Scientist: What surface does this nanobody cover on its target, a peptidyl-prolyl cis-trans isomerase from Candidatus Kaiserbacteria?

The target is: MATYERDALKAEGFHIRDVRYGKGKEAMSRSEVAMHYTLETISGTMIRDTRAAGDEPYAFTIGAGNTIPGMSIGMLGMREGGVRTLVIPPQYAYGDKVTTGIPKGEAMVFTVSLISVK

The starting nanobody is: QVQLQESGGGLVQPGGSLRLSCAASGSTVSDYVMGWYRQDPGKGRELVALILLRGSTYYAGSVKGRFTISRDNAKNTVYLEMSSLKPEDTAVYYCNARNYTSPFSADNFWGQGTQVTVSS

This is the structural model for those sequences.
């Protein structure tokens, strides 16, 4: 994702930060990907940690529409082996609905480890 | 439960324009993340455009600058204005309404699709 596009998303409260750049295949629309992730509140309360839970990497197709828009958009341009933090504001997720562990109207903080890109 | 009906597809020459409409009934379009997706034969559906709950829009890179999604709440209708059409835009276009229940789960409502064919 180009720097200019990230600046526009940032203006809406959607922050994308690469923690580690991957060296493998790039995730694009229709890419089949597998990832580990954490989900936290803004204050740092851990809600989900797929590695700690012993889960297999979560697999999905980018842009197929099963994931919230913030996830699909935020993962574009990641490379296999990369780690990225996504601060996803409510309009890129559920709006103002209360979800398990995330207060109404609050952003979700994902940290994604991209394990594979098909 | 929202029901969606697409219209406005057809055959156009490269460089042409079309407007797709997605008329909704049973629920209000502004309660959903509304989107247009397209599907080539033998491939999965591809996101084309979204209009989010607060009206912000997002476009796939392949259509950005050429397509515009909009919402008319009075008519309970979502539009896709397509311009500078290319042969690679040929697909069945689907309107979608989504009500997310978790980051990886949504109630999905799809229209039946409308064919867009761009051919010289």
């Amino acid at each position: 994702m180009a720097t200019y596009e990230r600046d526009a998303l940032k203006a809406e409260g959607f922050h994308i930060r690469d923690v580690r750049y991957g060296k493998g295949k790039e995730a694009m629309s229709r890419s089949e990907v597998a990832m580990h992730y954490t989900l936290e509140t803004i204050s740092g309360t851990m809600i989900r940690d797929t590695r700690a839970a012993g889960d297999e990497p979560y697999a999905f197709t980018i842009g197929a529409g099963n994931t919230i828009p913030g996830m699909s958009i935020g993962m574009l341009g990641m490379r296999e082996g990369g780690v990225r933090t996504l601060v996803i504001p409510p309009q890129y997720a559920y709006g103002d609905k209360v979800t398990t562990g995330i207060p109404k109207g609050e952003a979700m903080v994902f940290t994604v480890s991209l394990i594979s890109v098909k | 439960q929202v029901q969606l009906q697409e219209s406005g597809g057809g055959l156009v020459q490269p460089g042409g324009s079309l407007r797709l409409s997605c008329a909704a009934s049973g629920s209000t379009v502004s309660d959903y993340v509304m989107g247009w997706y397209r599907q080539d034969p033998g491939k999965g559906r591809e996101l084309v455009a979204l209009i989010l709950l607060r009206g912000s829009t997002y476009y796939a890179g392949s259509v950005k600058g050429r397509f515009t999604i909009s919402r008319d709440n009075a008519k309970n209708t979502v539009y896709l204005e397509m311009s500078s059409l290319k042969p690679e835009d040929t697909a069945v276009y689907y309107c979608n309404a989504r009500n997310y229940t978790s980051p990886f789960s949504a109630d999905n409502f799809w229209g039946q699709g409308t064919q867009v064919t761009v051919s010289s």

Colleague: It covers a loop running through the target's Gly65 to Ile68, a nearby hydrophobic patch of strand residues, and short helices holding Pro69 and Gln91 to Tyr94. Numbering is sequential along each chain, not an antibody scheme. All structures and outcomes here come from computation, not measurement.

Scientist: Is changing the binder's tyrosine 100 to leucine likely to hurt the interaction?

Colleague: Yes, it is predicted to. In CDR3, Tyr100 rests against the target's Thr67, Ile68, Pro69 and Tyr94 and hydrogen-bonds to the Thr67 backbone. Leucine lacks both ring and hydroxyl, though this variant has no reliable placement to show which matters.

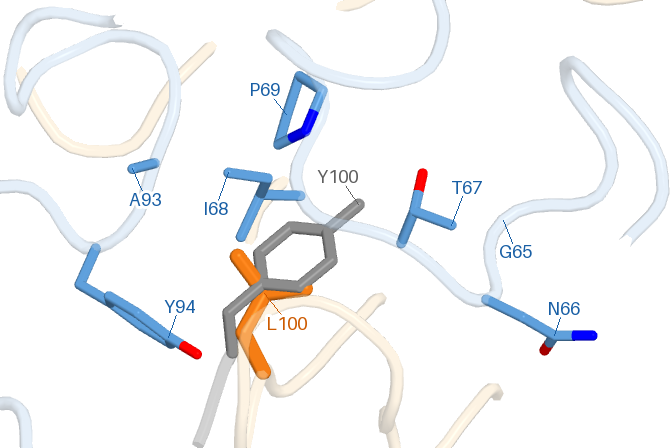
Tyrosine 100 to leucine near Thr67 and Tyr94, with the old side chain gray, the new orange and target residues blue. These views use one predicted model apiece and draw its polar contacts as dashes; the discussion ignores those that don't recur across predictions.

Scientist: With leucine 52 to glycine and tyrosine 100 to arginine, is binding stronger or weaker?

Colleague: Weaker, by prediction, and the placement is again uncertain. Glycine removes a CDR2 side chain that lay against the target's Pro69 and Tyr92, while arginine brings charge to a largely nonpolar site. Either could be responsible.

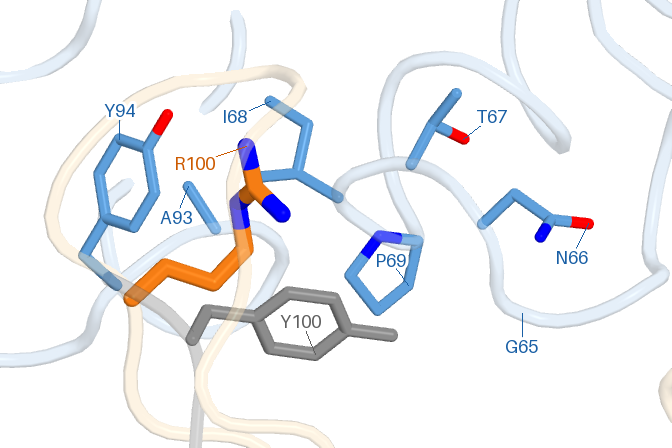
Tyrosine 100 to arginine beside the target's Ile68, Pro69 and Tyr94.

Scientist: Does arginine 98 to methionine disrupt association?

Colleague: No, modelled association improves, making this the current lead. This CDR3 position gives up hydrogen bonds to the backbone of the target's Ala64 and Gly65 but still touches Gly65, which the binder's Asn108 now hydrogen-bonds. A neutral side chain may be cheaper to bury here.

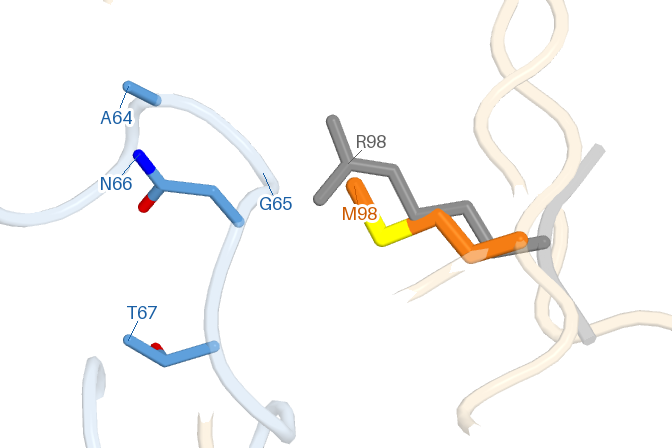
Arginine 98 to methionine beside the target's Ala64 and Gly65.

Scientist: What's the verdict on serine 56 to alanine with tyrosine 100 to phenylalanine?

Colleague: Unfavourable, with weaker predicted binding than the current lead. In CDR2, alanine loses serine's hydrogen bond to the target's Glu12. Phenylalanine keeps the ring's packing but loses the bond to Thr67. The two effects can't be separated.

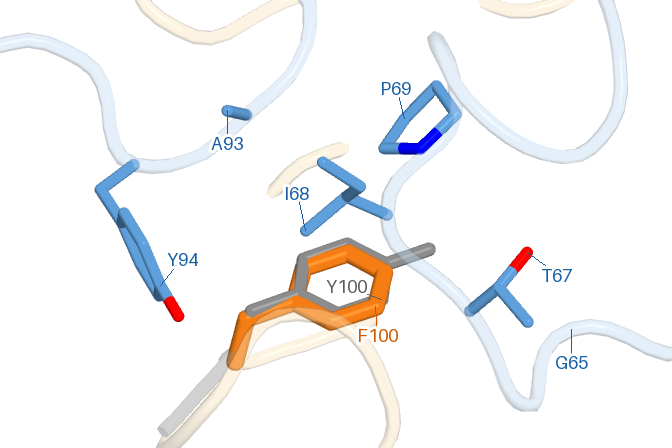
Tyrosine 100 to phenylalanine beside the target's Thr67, Pro69 and Tyr94.

Scientist: What do you expect from serine 56 to phenylalanine?

Colleague: Binding is likely impaired. The ring leans on the target's Glu12 without replacing the hydrogen bond, suggesting that this carboxylate prefers a donor.

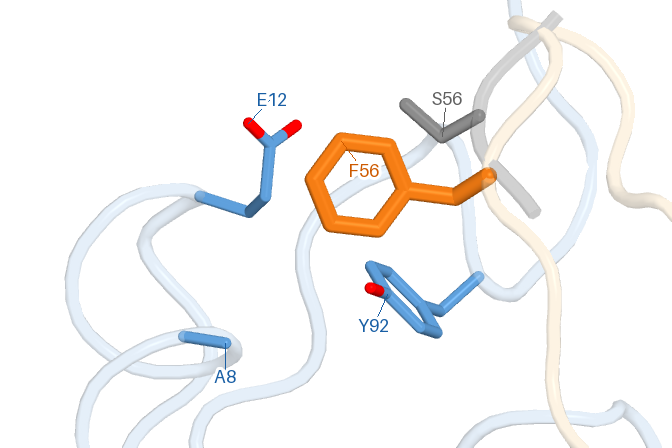
Serine 56 to phenylalanine near the target's Glu12 and Tyr92.

Scientist: Does arginine 54 to serine with tyrosine 100 to serine gain or lose affinity?

Colleague: It loses predicted affinity. CDR2 gives up a salt bridge to the target's Asp96, and Ser100 keeps only Tyr94 of the ring's partners. Both serines are probably too short to fill the old roles.

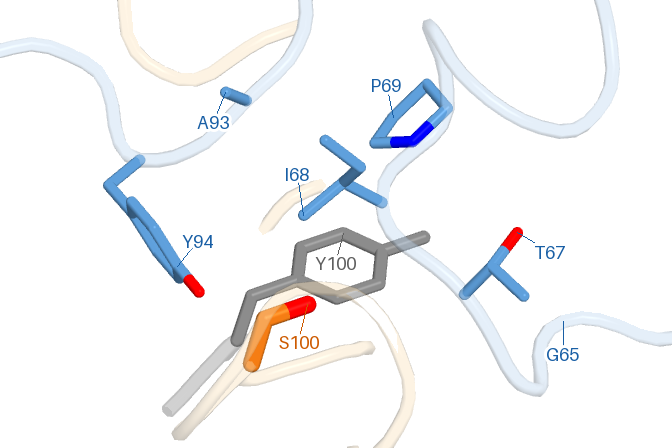
Tyrosine 100 to serine near the target's Ile68, Pro69 and Tyr94.

Scientist: Would phenylalanine 104 to tyrosine hurt?

Colleague: Yes, it likely does. CDR3's Phe104 nestles among the target's Met35, Tyr37, Tyr58, Thr67, Met71 and Phe110. Tyrosine gains a hydrogen bond to the target's Arg48 but keeps only the two tyrosine contacts, so its hydroxyl seems to suit this greasy pocket poorly.

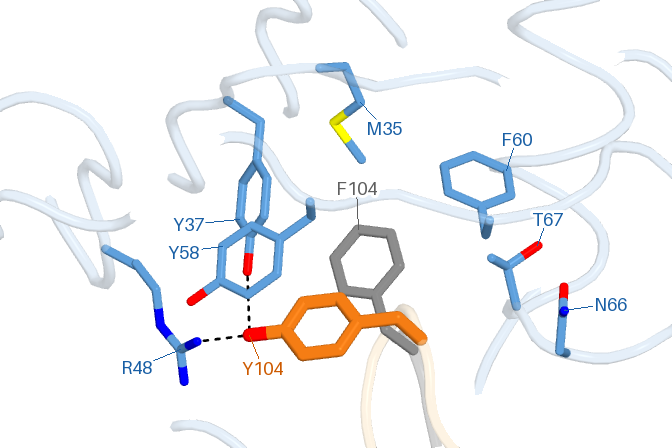
Phenylalanine 104 to tyrosine among the target's Met35, Tyr37, Arg48 and Tyr58.

Scientist: Is the serine 102 to isoleucine variant stronger or weaker?

Colleague: It is computed to be weaker. This CDR3 serine only grazes the target's Ile68 and Tyr94. The variant gains a backbone hydrogen bond to Tyr94, but the binder's Pro103 and Leu52 lose packing on Ile68 and Pro69, respectively. The bulk may shift the loop.

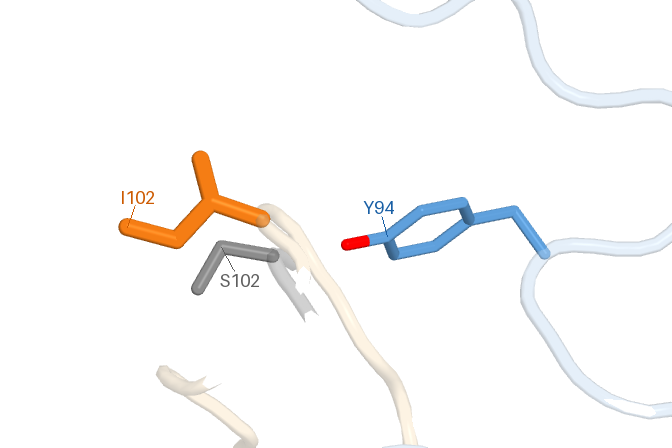
Serine 102 to isoleucine beside the target's Tyr94.

Scientist: Does leucine 52 to asparagine with serine 56 to aspartate disrupt association?

Colleague: Yes, predicted association falls sharply, leaving no trustworthy placement. Asparagine puts a polar group where leucine met the target's Pro69, Gln91 and Tyr92, and aspartate could repel Glu12.

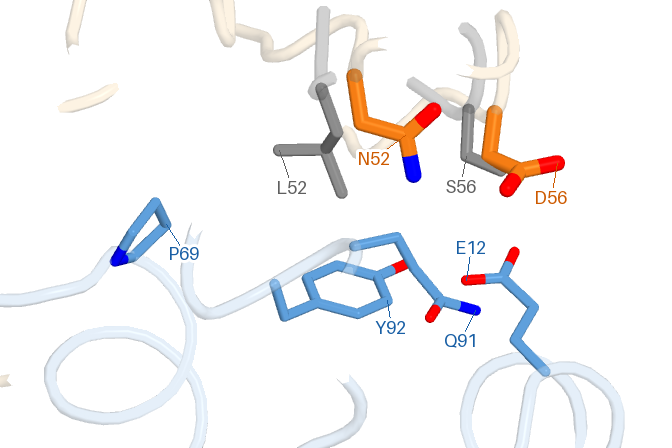
Leucine 52 to asparagine and serine 56 to aspartate near the target's Glu12, Pro69 and Tyr92.

Scientist: And the verdict on serine 105 to asparagine?

Colleague: Neutral, with predicted binding about unchanged, so serine stays. Either residue at this CDR3 position merely brushes the target's Asn66.

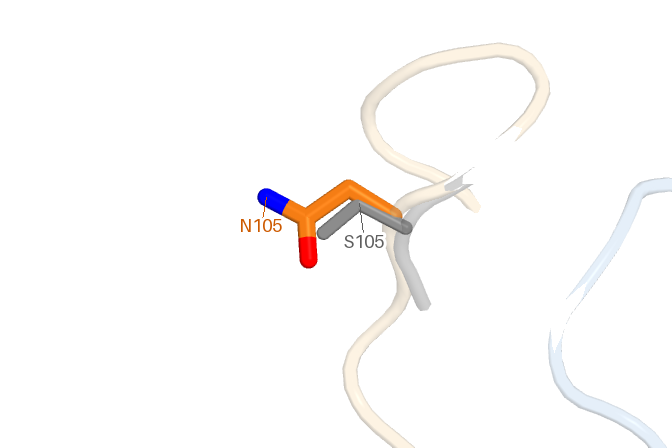
Serine 105 to asparagine, with no target residue close enough to draw.

Scientist: What is expected of valine 33 to isoleucine with leucine 53 to phenylalanine?

Colleague: Binding is likely much improved, and this becomes the current lead. In CDR1, Ile33 keeps valine's contact with the target's Pro69. In CDR2, Phe53 lies against Gln91, Tyr94 and Gly95, which leucine hardly reached. The binder's Arg54 trades its salt bridge for a hydrogen bond to Gln91. Fuller packing plausibly explains the gain, but neither change can be credited alone.

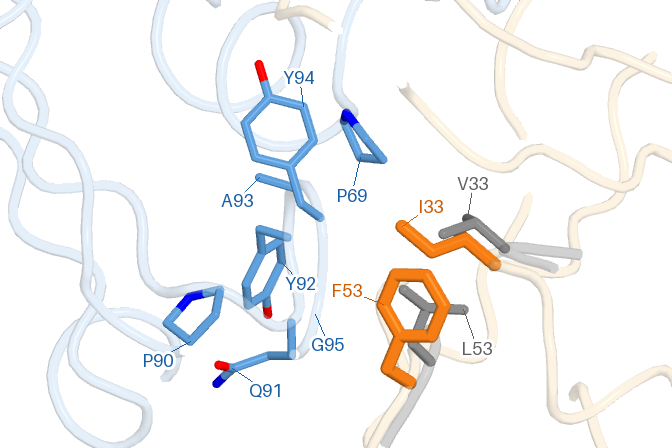
Valine 33 to isoleucine and leucine 53 to phenylalanine near the target's Pro69, Gln91 and Tyr94.

Scientist: Does phenylalanine 53 to tryptophan with phenylalanine 104 to methionine gain or lose affinity?

Colleague: Neither; modelled affinity is about the same, and the current lead stands. Trp53 adds contact with the target's Lys97 and hydrogen bonds to the Gln91 and Ala93 backbone. Met104 keeps the pocket contacts and adds the target's Phe60. Both may be tolerated, or their effects may cancel.

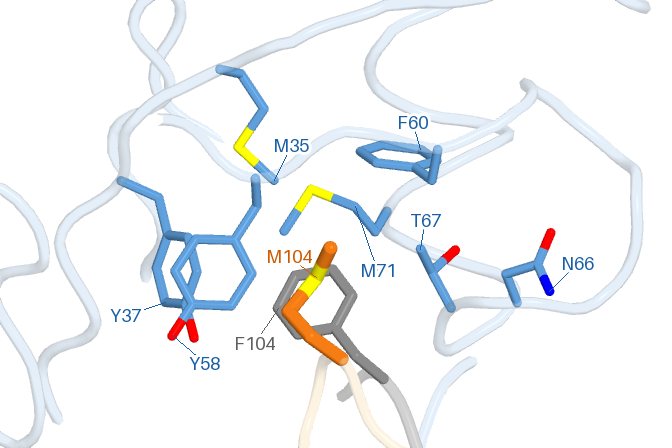
Phenylalanine 104 to methionine among the target's Met35, Phe60 and Met71.

Scientist: Is serine 56 to histidine with tyrosine 100 to phenylalanine likely to hurt?

Colleague: No, it is predicted to help, and both carry forward. His56 preserves the hydrogen bond to the target's Glu12 while packing against it and Gln91. Phe100 keeps the ring contacts without tyrosine's hydrogen bonds. Since Phe100 fared worse alongside Ala56, histidine may be what helps, though the surrounding sequence differs too.

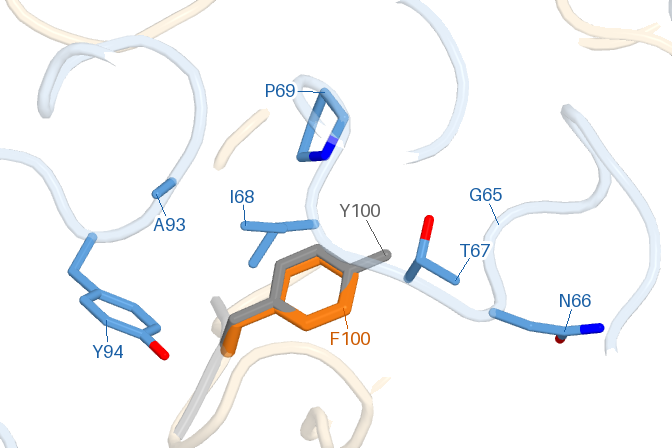
Tyrosine 100 to phenylalanine beside the target's Thr67, Ile68 and Pro69.

Scientist: Is the phenylalanine 100 to leucine variant stronger or weaker?

Colleague: Weaker, in the prediction. Leucine touches the target's Ile68, Ala93 and Tyr94 but lets go of Thr67 and Pro69, and the binder's framework loses contacts with the target's Gly63 to Gly65. A flat ring seems to span this site better.

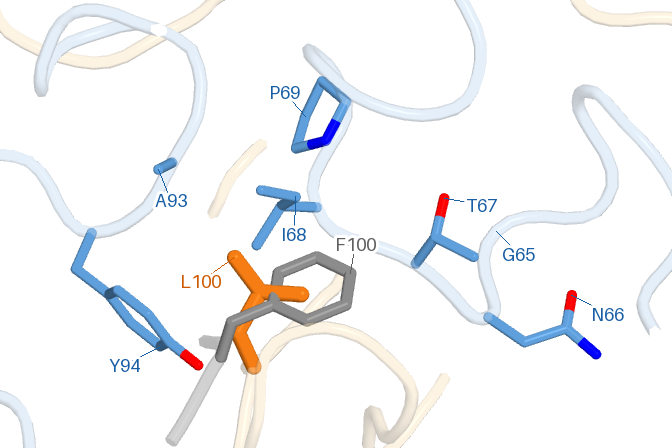
Phenylalanine 100 to leucine near the target's Ile68, Ala93 and Tyr94.

Scientist: Does alanine 106 to glycine disrupt association?

Colleague: No, it promotes predicted association and gives the new current lead. Neither residue at this CDR3 position steadily touches the target, so direct contacts don't explain it. Flexibility may let the binder resettle: its framework residues Arg45, Glu46 and Leu47 gain contacts with the target's Ala64, Ser29 and Ile73, while some loop packing is lost.

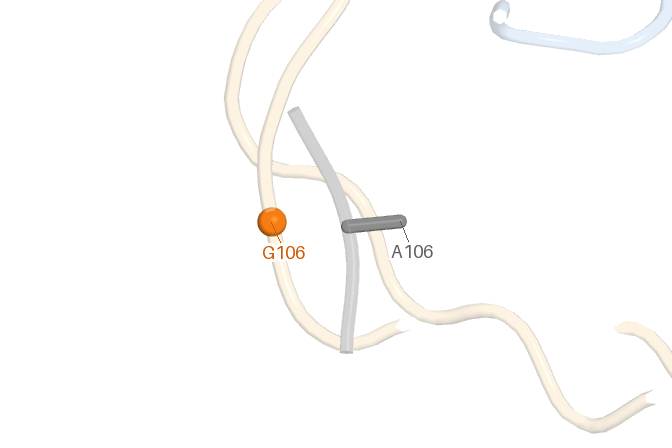
Alanine 106 to glycine, with no target residue near enough to draw.

Scientist: What's the verdict on leucine 50 to tryptophan with leucine 52 to tyrosine?

Colleague: Very unfavourable, with much weaker predicted binding. Both CDR2 leucines touch the target's Pro69. Trp50 spreads onto Gln91 and Tyr92, Tyr52 moves toward Pro90 and Gly95, and the binder's Phe53 loses its hold on Gln91. Crowding is a plausible cause.

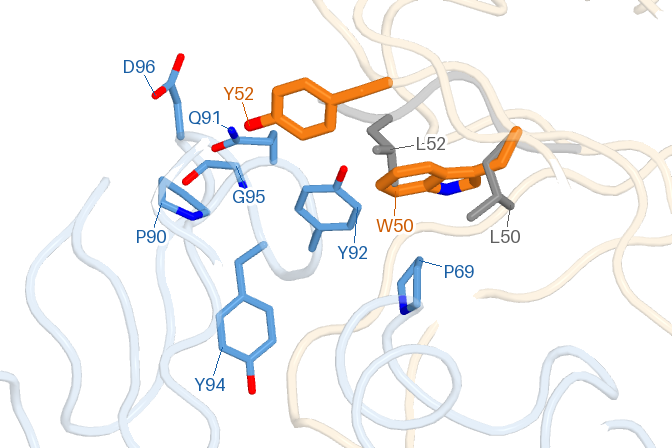
Leucine 50 to tryptophan and leucine 52 to tyrosine near the target's Pro69, Gln91 and Tyr92.

Scientist: What do you expect from isoleucine 33 to threonine with phenylalanine 100 to isoleucine?

Colleague: Binding is likely severely impaired. The smaller, polar Thr33 scarcely reaches the target's Pro69. Ile100 keeps Ile68 and gains Tyr94 but loses Asn66 and Thr67, and the binder's Arg45 and Glu46 lose hydrogen bonds. Both changes may loosen the fit.

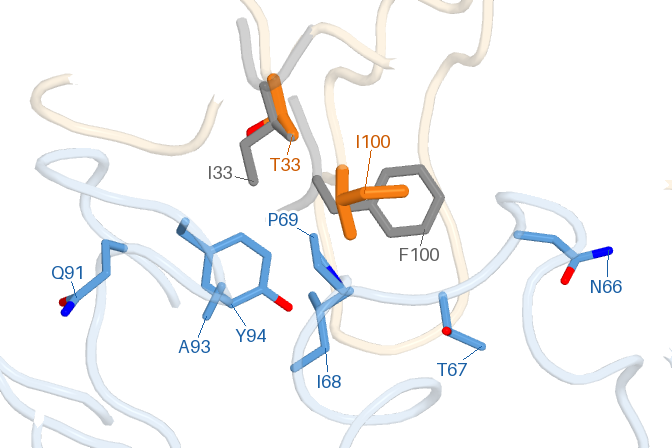
Isoleucine 33 to threonine and phenylalanine 100 to isoleucine near the target's Thr67, Ile68 and Pro69.

Scientist: Does isoleucine 33 to tyrosine gain or lose affinity?

Colleague: It loses computed affinity. Tyrosine keeps the target's Pro69, reaches Gln91 and Ala93, and hydrogen-bonds to the backbone of Pro90, Ala93 and Tyr94. Yet the binder's Phe53 loses Gln91, so the two rings may compete for space.

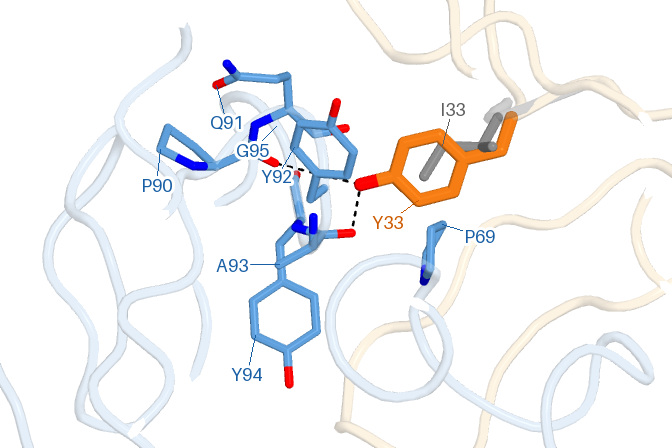
Isoleucine 33 to tyrosine beside the target's Pro69, Gln91 and Ala93.

Scientist: Which design is best overall?

Colleague: The one carrying Ile33, Phe53, His56, Met98, Phe100 and Gly106. It is predicted to bind far better than the start, with a confidently modelled interface.

Its sequence is: QVQLQESGGGLVQPGGSLRLSCAASGSTVSDYIMGWYRQDPGKGRELVALILFRGHTYYAGSVKGRFTISRDNAKNTVYLEMSSLKPEDTAVYYCNAMNFTSPFSGDNFWGQGTQVTVSS

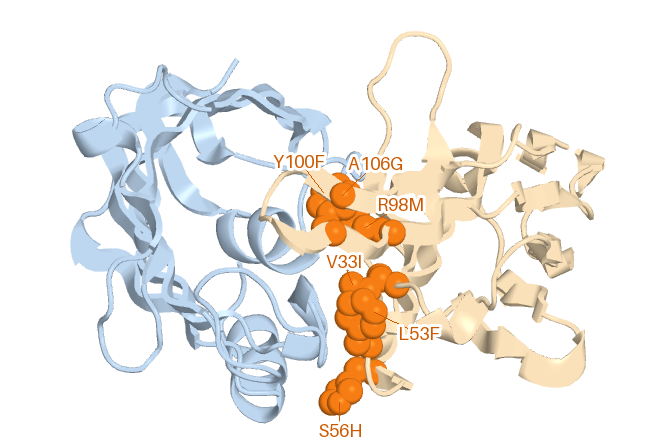
The final complex, with the target pale blue, the binder pale orange and changed side chains as orange spheres.

Scientist: So what does this target want from a binder?

Colleague: The predictions favour moderate aliphatic side chains at binder positions 33, 50 and 52 around the target's Pro69, and aromatic rings at 53, against Gln91 to Gly95, and at 100, against Thr67 and Ile68. They favour a nonpolar residue at 104 in the Met35 pocket, a hydrogen-bond donor at 56 for Glu12, methionine at 98 over Gly65, and glycine at 106. The binder's Arg54 and Glu46 supply salt bridges to the target's Asp96 and Arg30.

Some of this rests on paired changes, but the predictions argue against losing the ring at 100, a hydroxyl at 104, bulk at 102, and large rings at 33, 50 or 52, whose extra contacts appear to come at a neighbour's expense.